# Mutating a nanobody at its interface with ATP synthase subunit F

The target was A-type ATP synthase subunit F from *Thermoplasma acidophilum*.

Target sequence: MESCITVIGERDVVLGFRLLGIQHTIIAEGKDLLKKFLEVFQNPQCNIIIVSENVKNMMDKRTLRSVEISSKPLVVFIPLPGVREEETIEEMAKRILGIDIGNV

Starting nanobody sequence: QVQLQESGGGLVQAGGSLRLSCAASGYTLSIAGTGWYRQAPGKEREFVAAIRSNGSTNYADSVKGRFTISRDNAKNTVYLQMNSLKPEDTAVYYCAALSLGRGSFSLYWGQGTQVTVSS

This is the structural model for those sequences.
């Protein structure tokens, strides 16, 4: 398992992260989002998975807890633009990835 | 809000060169990356090249060695120098910019500029 990031999510989420230089991206929406996420989570290439928060409501409680406590891979849920204000994407990126994307 | 305006597209013979420009206006604070996608008829929009605020760049394999992305911060403009053009490069080229900020993830798109490479 490599020290890298896989991004899984809706098209504009993925296309945005590709501008940041992230190579391991999977566009998945709707019903396909859960299927693709679980495939990657169960056989990860990268130690970090960034995934659309929409996947949370698709998992039963036990599966979601297993995902939330995982450290290998570490799973980070991203909010859709404008839906959550508890932690900025910038703050999350710095905390988890060590990247300062709000300061250049 | 960021607004992006592409220019520099046109018709060129194979082997030729074009330089695309993407001028940004409005407030551009917290732009984390800017780059180019392209879309040929009937195909999905495809990554071409990107430049980050720290100056790092990356390219799609199909354009490495032929295309160069650069930025002029004084003009708020990102350029795509396209050399050794092939008919396969024919597409509408879209500038895209990612703004990150407090609780937001915003991907902005330009209107597109047509590039046509004749054989």

Every structure and binding effect described here was predicted by computation rather than measured.

## Side chains facing the target's first helix

The first mutant carried Arg52Phe + Phe105Asp (numbering is sequential along each chain), and it seemed highly unfavorable to predicted binding. In the starting binder, Arg52 in CDR2 had hydrogen-bonded to the backbone of target Leu19 and touched Leu20, while Phe105 in CDR3 had covered target Val13, Gly16, Phe17 and Pro81. The mutant could not be placed reliably. Burying aspartate in that nonpolar patch was plausibly costly, but neither mutation was tested alone.

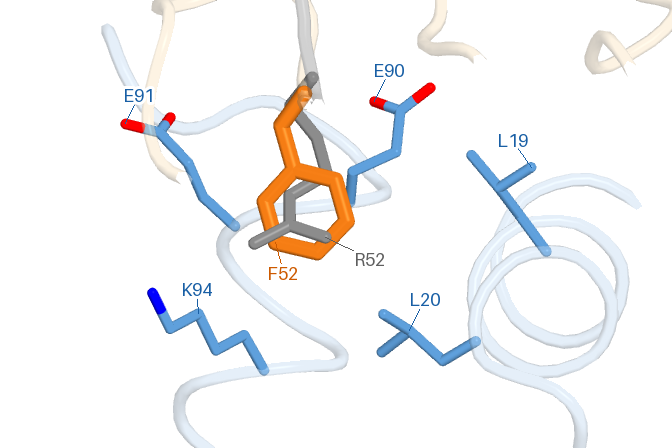
Arg52Phe, with the old binder overlaid on the new pose: old side chain gray, new one orange, and target Leu19, Leu20, Glu90, Glu91 and Lys94 blue. Only one of the repeated predictions is pictured each time, with dashes for its possible hydrogen bonds; the text counts only contacts that most of the models share.

Leu107Asn, placed in the starting design, left predicted binding about where it was. The leucine had rested against target Asp12, Leu15 and Gly16, whereas asparagine hydrogen-bonded to the Asp12 backbone. This polar contact, with small adjustments elsewhere, may have offset the lost packing.

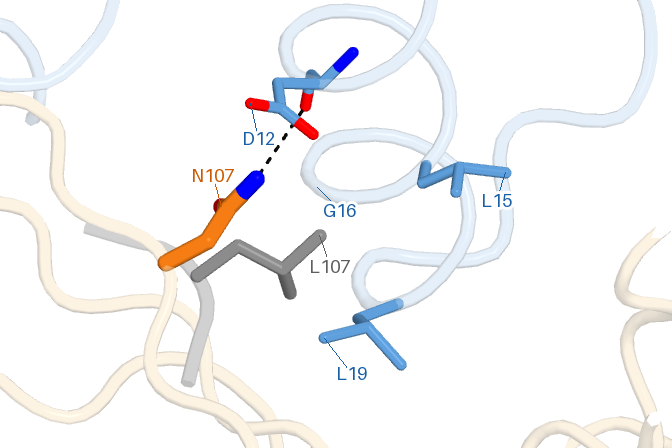
Leu107Asn beside target Asp12, Leu15, Gly16 and Leu19.

For Ser53Gln + Ala96Val + Leu107Lys, the predicted consequence for complex formation was a large loss. Binder Ser53 had lacked a steady partner and Ala96 had only grazed target Leu19, leaving Leu107 as the well-packed member of the group. No dependable complex emerged, so the cause remained unclear, and the starting design was retained.

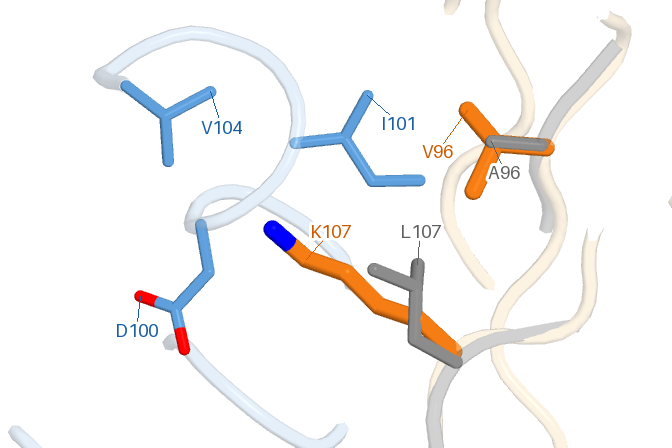
Leu107Lys + Ala96Val with target Asp100, Ile101 and Val104, the old binder overlaid on the new pose.

Leu98Met + Leu100Val + Gly101His seemed inconsequential for modelled binding. Methionine kept the leucine's contacts with target Gly16 and Leu20 and added Phe17 and Leu19. As the binder shifted, its residue 100 exchanged target Ile89 for Glu90 and Ile101, and the histidine reached target Val104. However, binder Phe105 lost target Val13 and Gly16, possibly cancelling those gains.

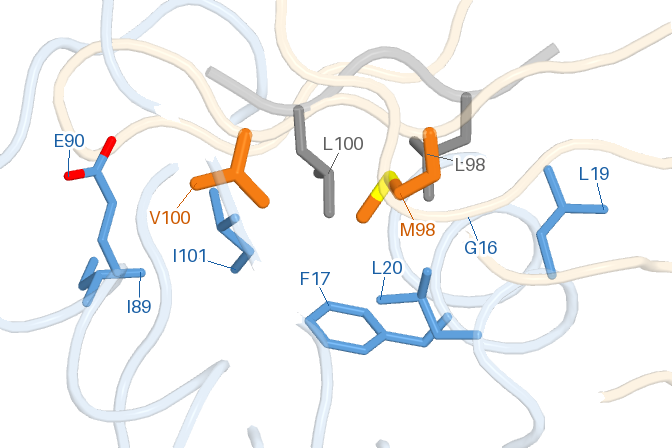
Leu98Met + Leu100Val among target Gly16, Phe17, Leu19, Leu20, Ile89, Glu90 and Ile101.

## Between the helix and the target's Pro79–Glu85 loop

Arg52Thr + Asn58Thr + Phe105Trp shifted predicted binding slightly in the favorable direction, and this mutant became the best design so far. In an altered pose, tryptophan kept the phenylalanine's contacts with target Val13, Phe17 and Pro81, gave up Gly16, and added Asp12, Leu80 and Ile89. It also hydrogen-bonded to the target Pro79 backbone, which a phenylalanine ring cannot do, while its main chain paired with target Gly82. Binder Thr52 lost the arginine's hydrogen bond but lay against target Leu20 and Ile99, and binder Thr58 met target Gly21. The indole offered an attractive explanation, although the gain belonged to the three mutations together.

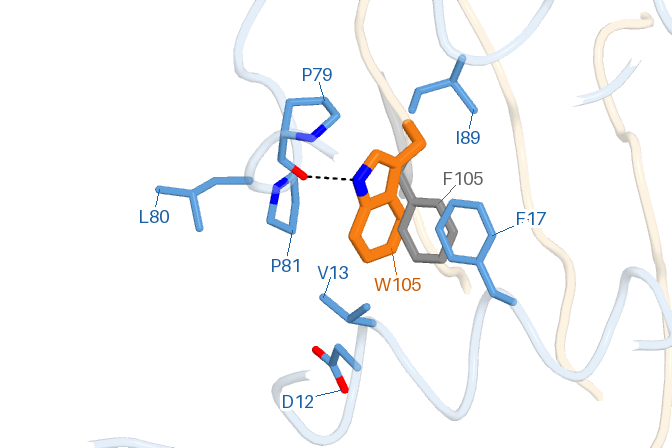
Phe105Trp with target Asp12, Val13, Phe17, Pro79, Leu80, Pro81 and Ile89.

Thr52Asn, placed in this new background, made no appreciable difference to computed complex formation. Asparagine stayed against target Leu20 and hydrogen-bonded to its backbone, but lost the threonine's contact with target Ile99. Elsewhere, binder Glu44 gained a salt bridge to target Arg11 and binder Trp105 lost target Phe17. The exchange appeared even, and threonine stayed.

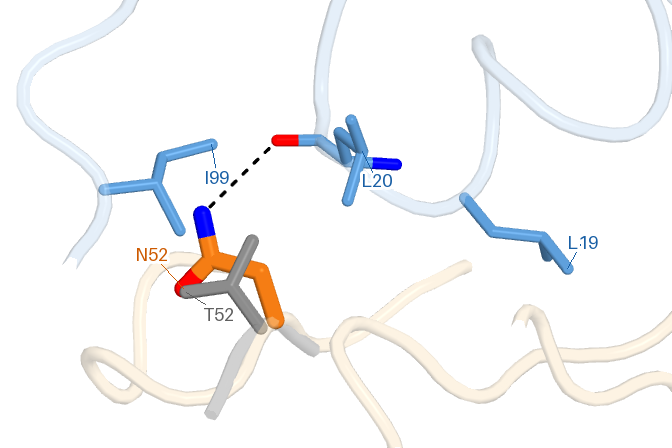
Thr52Asn beside target Leu19, Leu20 and Ile99.

Ala50Phe + Leu100Phe + Arg102Asp appeared strongly unfavorable to predicted binding. Binder Ala50 had sat against target Leu19, Leu100 against target Ile89 and Ile101, and Arg102 only at the fringe of the interface. The mutant had no trustworthy pose. A ring in the space of alanine's methyl group might have crowded the helix, but the other ring or the charge reversal could also have been responsible.

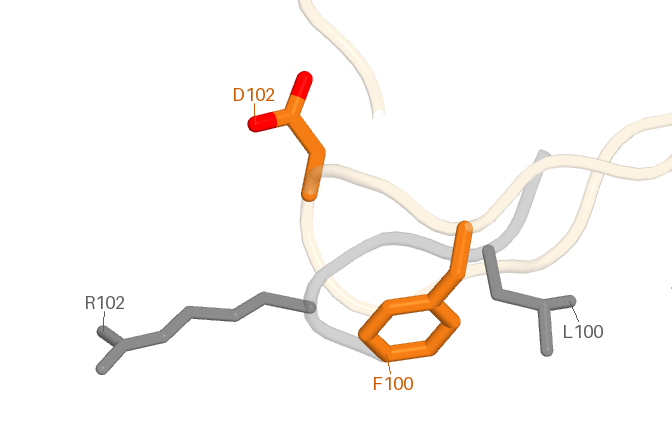
Leu100Phe + Arg102Asp, the old binder overlaid on the new pose, with no target residue near enough to draw.

Leu98Val, placed in the best design so far, shifted modelled binding favorably and was carried forward. This CDR3 valine touched the same target residues as leucine had: Gly16, Leu19 and Leu20. The binder moved, however, bringing its Ala96 onto target Leu19 and its Trp105 onto target Gly16 and Ile78, while contacts with target Glu85, Ile89 and Ile101 lapsed. The benefit may therefore have come from how the neighbors settled around the valine.

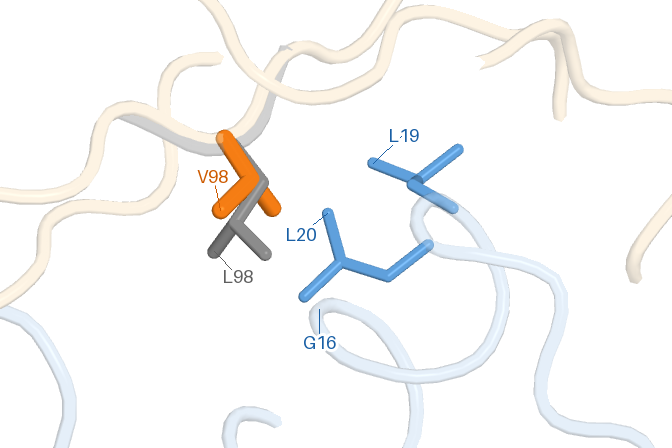
Leu98Val with target Gly16, Leu19 and Leu20, the old binder overlaid on the new pose.

Ser104Arg had essentially no consequence for predicted complex formation. The serine had only brushed target Glu85, whereas arginine lay along target Gly82, Val83 and Arg84 in a shifted pose. This put its positive charge near that of Arg84, and repulsion may have offset the added packing.

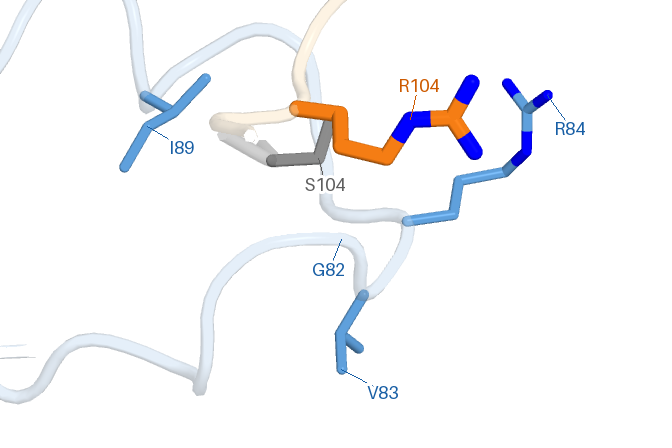
Ser104Arg with target Gly82, Val83, Arg84 and Ile89, the old binder overlaid on the new pose.

## Loops facing the target's C-terminal region

Asn54Gly seemed not to matter for computed binding and was set aside. Neither residue at this CDR2 position held a steady target contact. Farther away, the binder's N-terminus picked up target Arg84 and Glu86, while its Trp105 and Leu107 lost some packing.

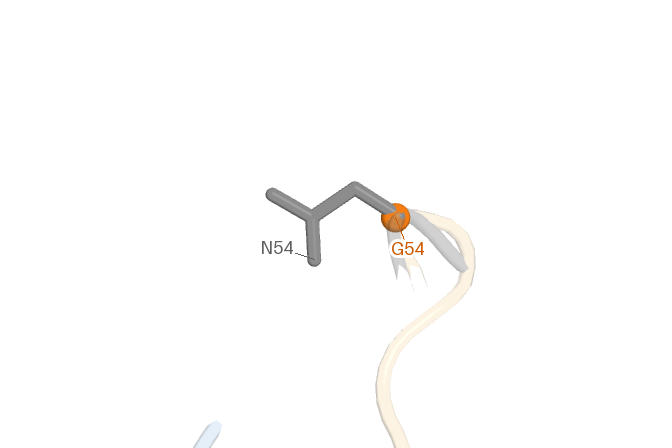
Asn54Gly, the old binder overlaid on the new pose, with no target residue within drawing range.

Leu100Ile + Ser106Asn gave predicted binding a slight favorable shift, and both mutations entered the best design so far. Binder Leu100 had by then lost steady contact, but in a readjusted pose isoleucine nestled against target Ile89, Glu90 and Ile101. Binder Asn106 gave up the serine's hydrogen bond to target Glu85 and only skimmed Pro81 and Gly82, while binder Gly103 regained a main-chain bond to that glutamate. Renewed hydrophobic packing plausibly helped, though the two mutations were not separated.

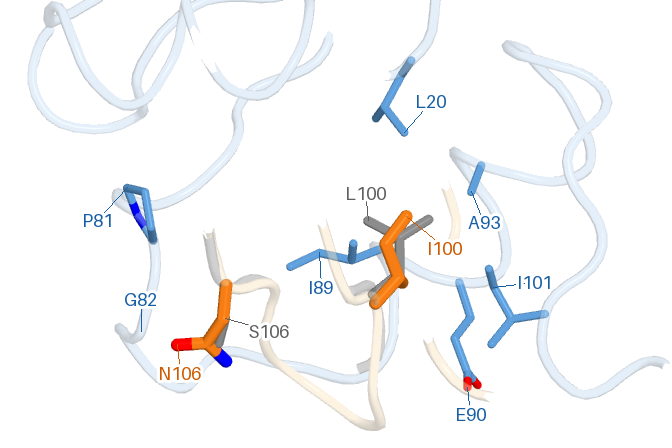
Leu100Ile + Ser106Asn with target Pro81, Gly82, Ile89, Glu90 and Ile101, the old binder overlaid on the new pose.

For Ser53His + Gly103Tyr + Leu107Ile, the modelled effect on complex formation was negligible. Histidine turned the serine's glancing contacts into packing with target Ile99 and a hydrogen bond to the Asp100 backbone. Tyrosine kept the glycine's main-chain bond and spread along target Arg84 through Thr88, while isoleucine retained the leucine's partners, target Asp12, Gly16 and Pro81. The added contacts did not explain the flat result.

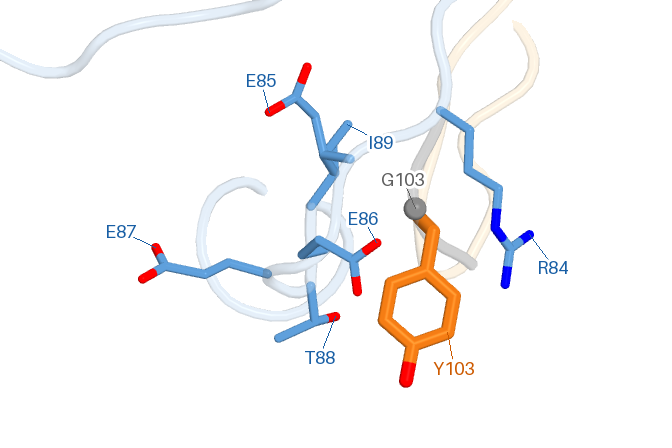
Gly103Tyr alongside target Arg84 through Ile89.

Ile100Trp + Gly103Tyr + Trp105Phe seemed very unfavorable to predicted binding. The pose changed, with binder residue 100 leaving its partners for target Leu20, and binder residue 103 trading its bond to target Glu85 for contact with Arg95. The phenylalanine still covered target Val13, Gly16 and Phe17, but lost the tryptophan's hydrogen bonds and its packing against target Pro79, Leu80, Pro81 and Ile89. Because the tyrosine had been tolerated in the preceding mutant, the likelier causes were the missing indole at 105, the bulk at 100, or both.

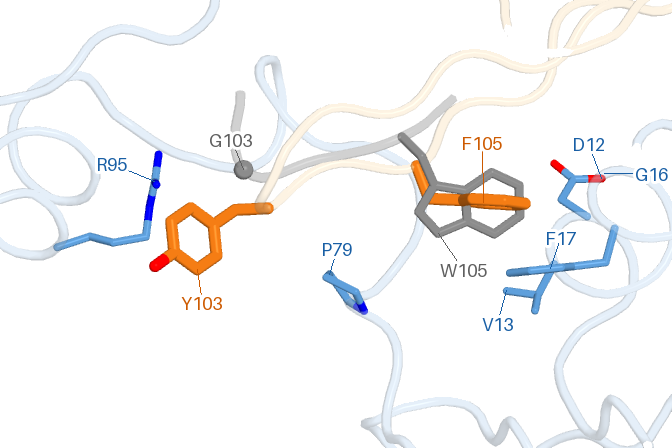
Trp105Phe + Gly103Tyr with target Asp12, Val13, Gly16, Phe17, Pro79 and Arg95.

Gly33Ala + Asn54Gly shifted computed binding slightly for the worse. In CDR1, alanine pressed against target Leu19 and Leu20, which glycine had scarcely reached. Binder Asn54 had meanwhile acquired a hydrogen bond to the target Gly98 backbone, and its mutation removed that bond. Asn54Gly had been harmless before the bond existed, so its cost may have depended on the background, although the new methyl group could equally have been at fault.

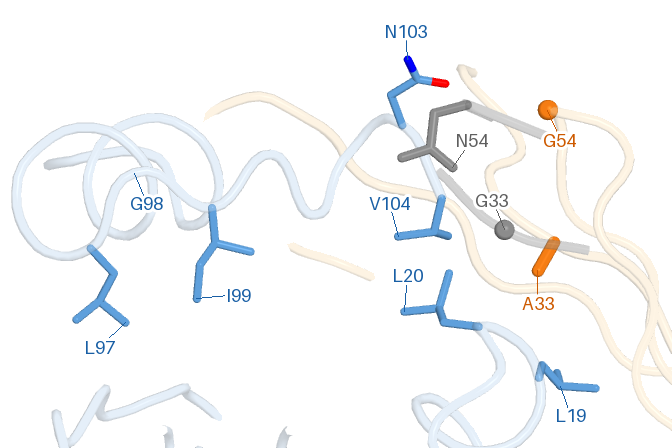
Gly33Ala + Asn54Gly near target Leu19, Leu20, Gly98, Asn103 and Val104.

## Around target Leu20 and along the CDR3 rim

Val98Tyr made no real difference to predicted complex formation. Tyrosine preserved the valine's contacts with target Gly16, Leu19 and Leu20 and extended to Phe17. Valine stayed, but the tolerance of so large a ring argued against attributing its earlier benefit simply to small size.

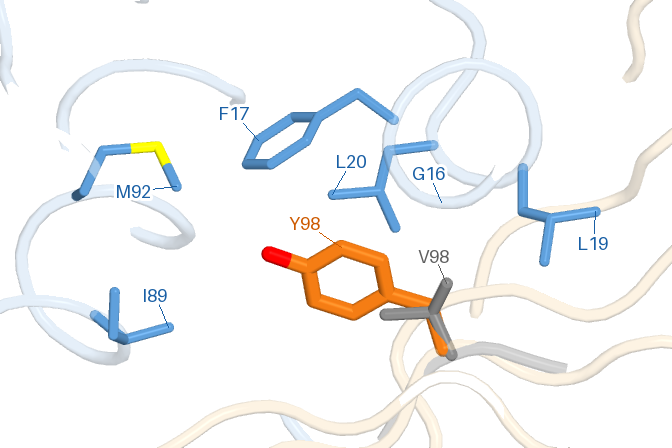
Val98Tyr among target Gly16, Phe17, Leu19, Leu20, Ile89 and Met92.

Ala32Tyr appeared inconsequential for modelled binding. This CDR1 alanine had lightly touched target Leu20, Ile99 and Ile101, and tyrosine made similarly faint contact with target Leu20 and Val104. CDR2 gained contacts at the target's C-terminus, perhaps too flexible a region to offer much support.

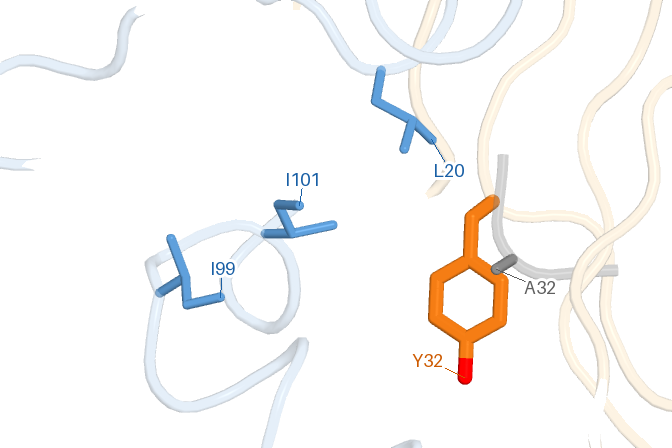
Ala32Tyr near target Leu20, Ile99 and Ile101.

Gly103Gln, placed in the best design so far, left predicted binding roughly unchanged. Glutamine retained the main-chain bond to target Glu85, leaned on Arg84 and Glu85, and added hydrogen bonds to Arg84 and the backbones of Glu85 and Glu86. Such bonds replace ones made with water, which may explain why they brought so little.

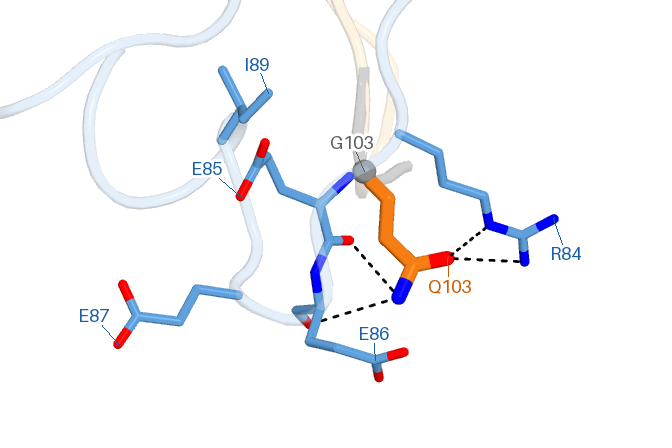
Gly103Gln beside target Arg84, Glu85, Glu86, Glu87 and Ile89.

For Arg102Tyr, the computed effect on complex formation was close to none. Arginine had rested on target Glu87. Tyrosine instead contacted target Thr88 and Glu91, hydrogen-bonding to the latter and, through its main chain, to target Arg84. One set of peripheral contacts apparently substituted for another.

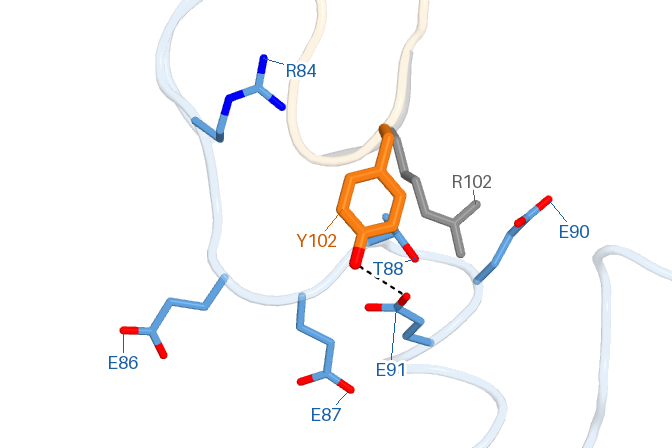
Arg102Tyr with target Arg84, Glu87, Thr88 and Glu91.

Ala97Ile seemed neutral for predicted binding and was not kept. Like alanine, isoleucine only grazed target Leu19, and binder Trp105 lost contact with target Leu80. The extra hydrophobic bulk apparently found no target surface to cover.

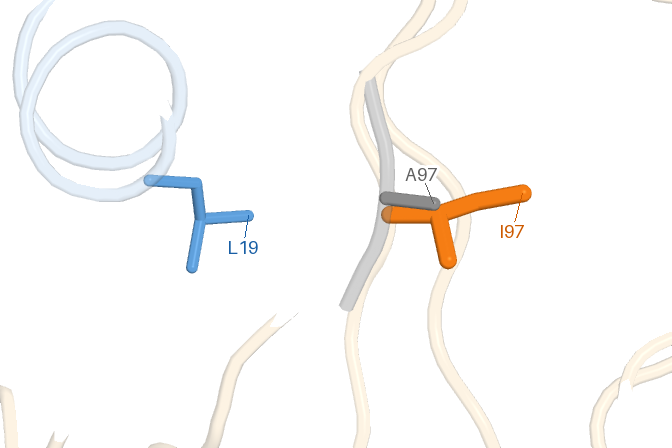
Ala97Ile near target Leu19.

## The interface as a whole

The best design overall combined Arg52Thr + Asn58Thr + Leu98Val + Leu100Ile + Phe105Trp + Ser106Asn. Its predicted binding was far better than that of the starting nanobody, and its interface was modelled with confidence.

Final nanobody sequence: QVQLQESGGGLVQAGGSLRLSCAASGYTLSIAGTGWYRQAPGKEREFVAAITSNGSTTYADSVKGRFTISRDNAKNTVYLQMNSLKPEDTAVYYCAAVSIGRGSWNLYWGQGTQVTVSS

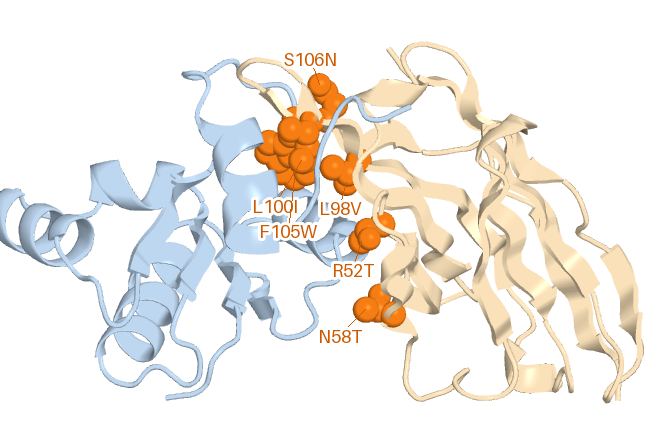
The final complex, with the target pale blue, the binder pale orange and side chains differing from the start as orange spheres.

The predictions favored a binder that covered the target's first helix with largely nonpolar side chains. Framework Tyr37 and Trp109 lay against target Leu15, binder Phe47 against target Arg18, and a small Ala50 against target Leu19, with binder Glu44 pairing with target Arg11. At binder position 98, over target Gly16, Leu19 and Leu20, valine outperformed leucine and tyrosine matched valine.

They also favored, always in combination with other mutations, tryptophan at binder position 105 to bridge the helix and the target's Pro79–Gly82 segment, isoleucine at 100 to meet target Ile89 and Ile101, and a compact, uncharged threonine at 52 beside target Leu20. Asparagine served about equally at 52, and leucine, isoleucine or asparagine suited 107.

The combinations to avoid were those that introduced charge at binder positions 105 or 107, or aromatic bulk at 50, 52 or 100, although none of these mutations was tested alone. Extra rim contacts from binder positions 102 to 104 brought no predicted gain.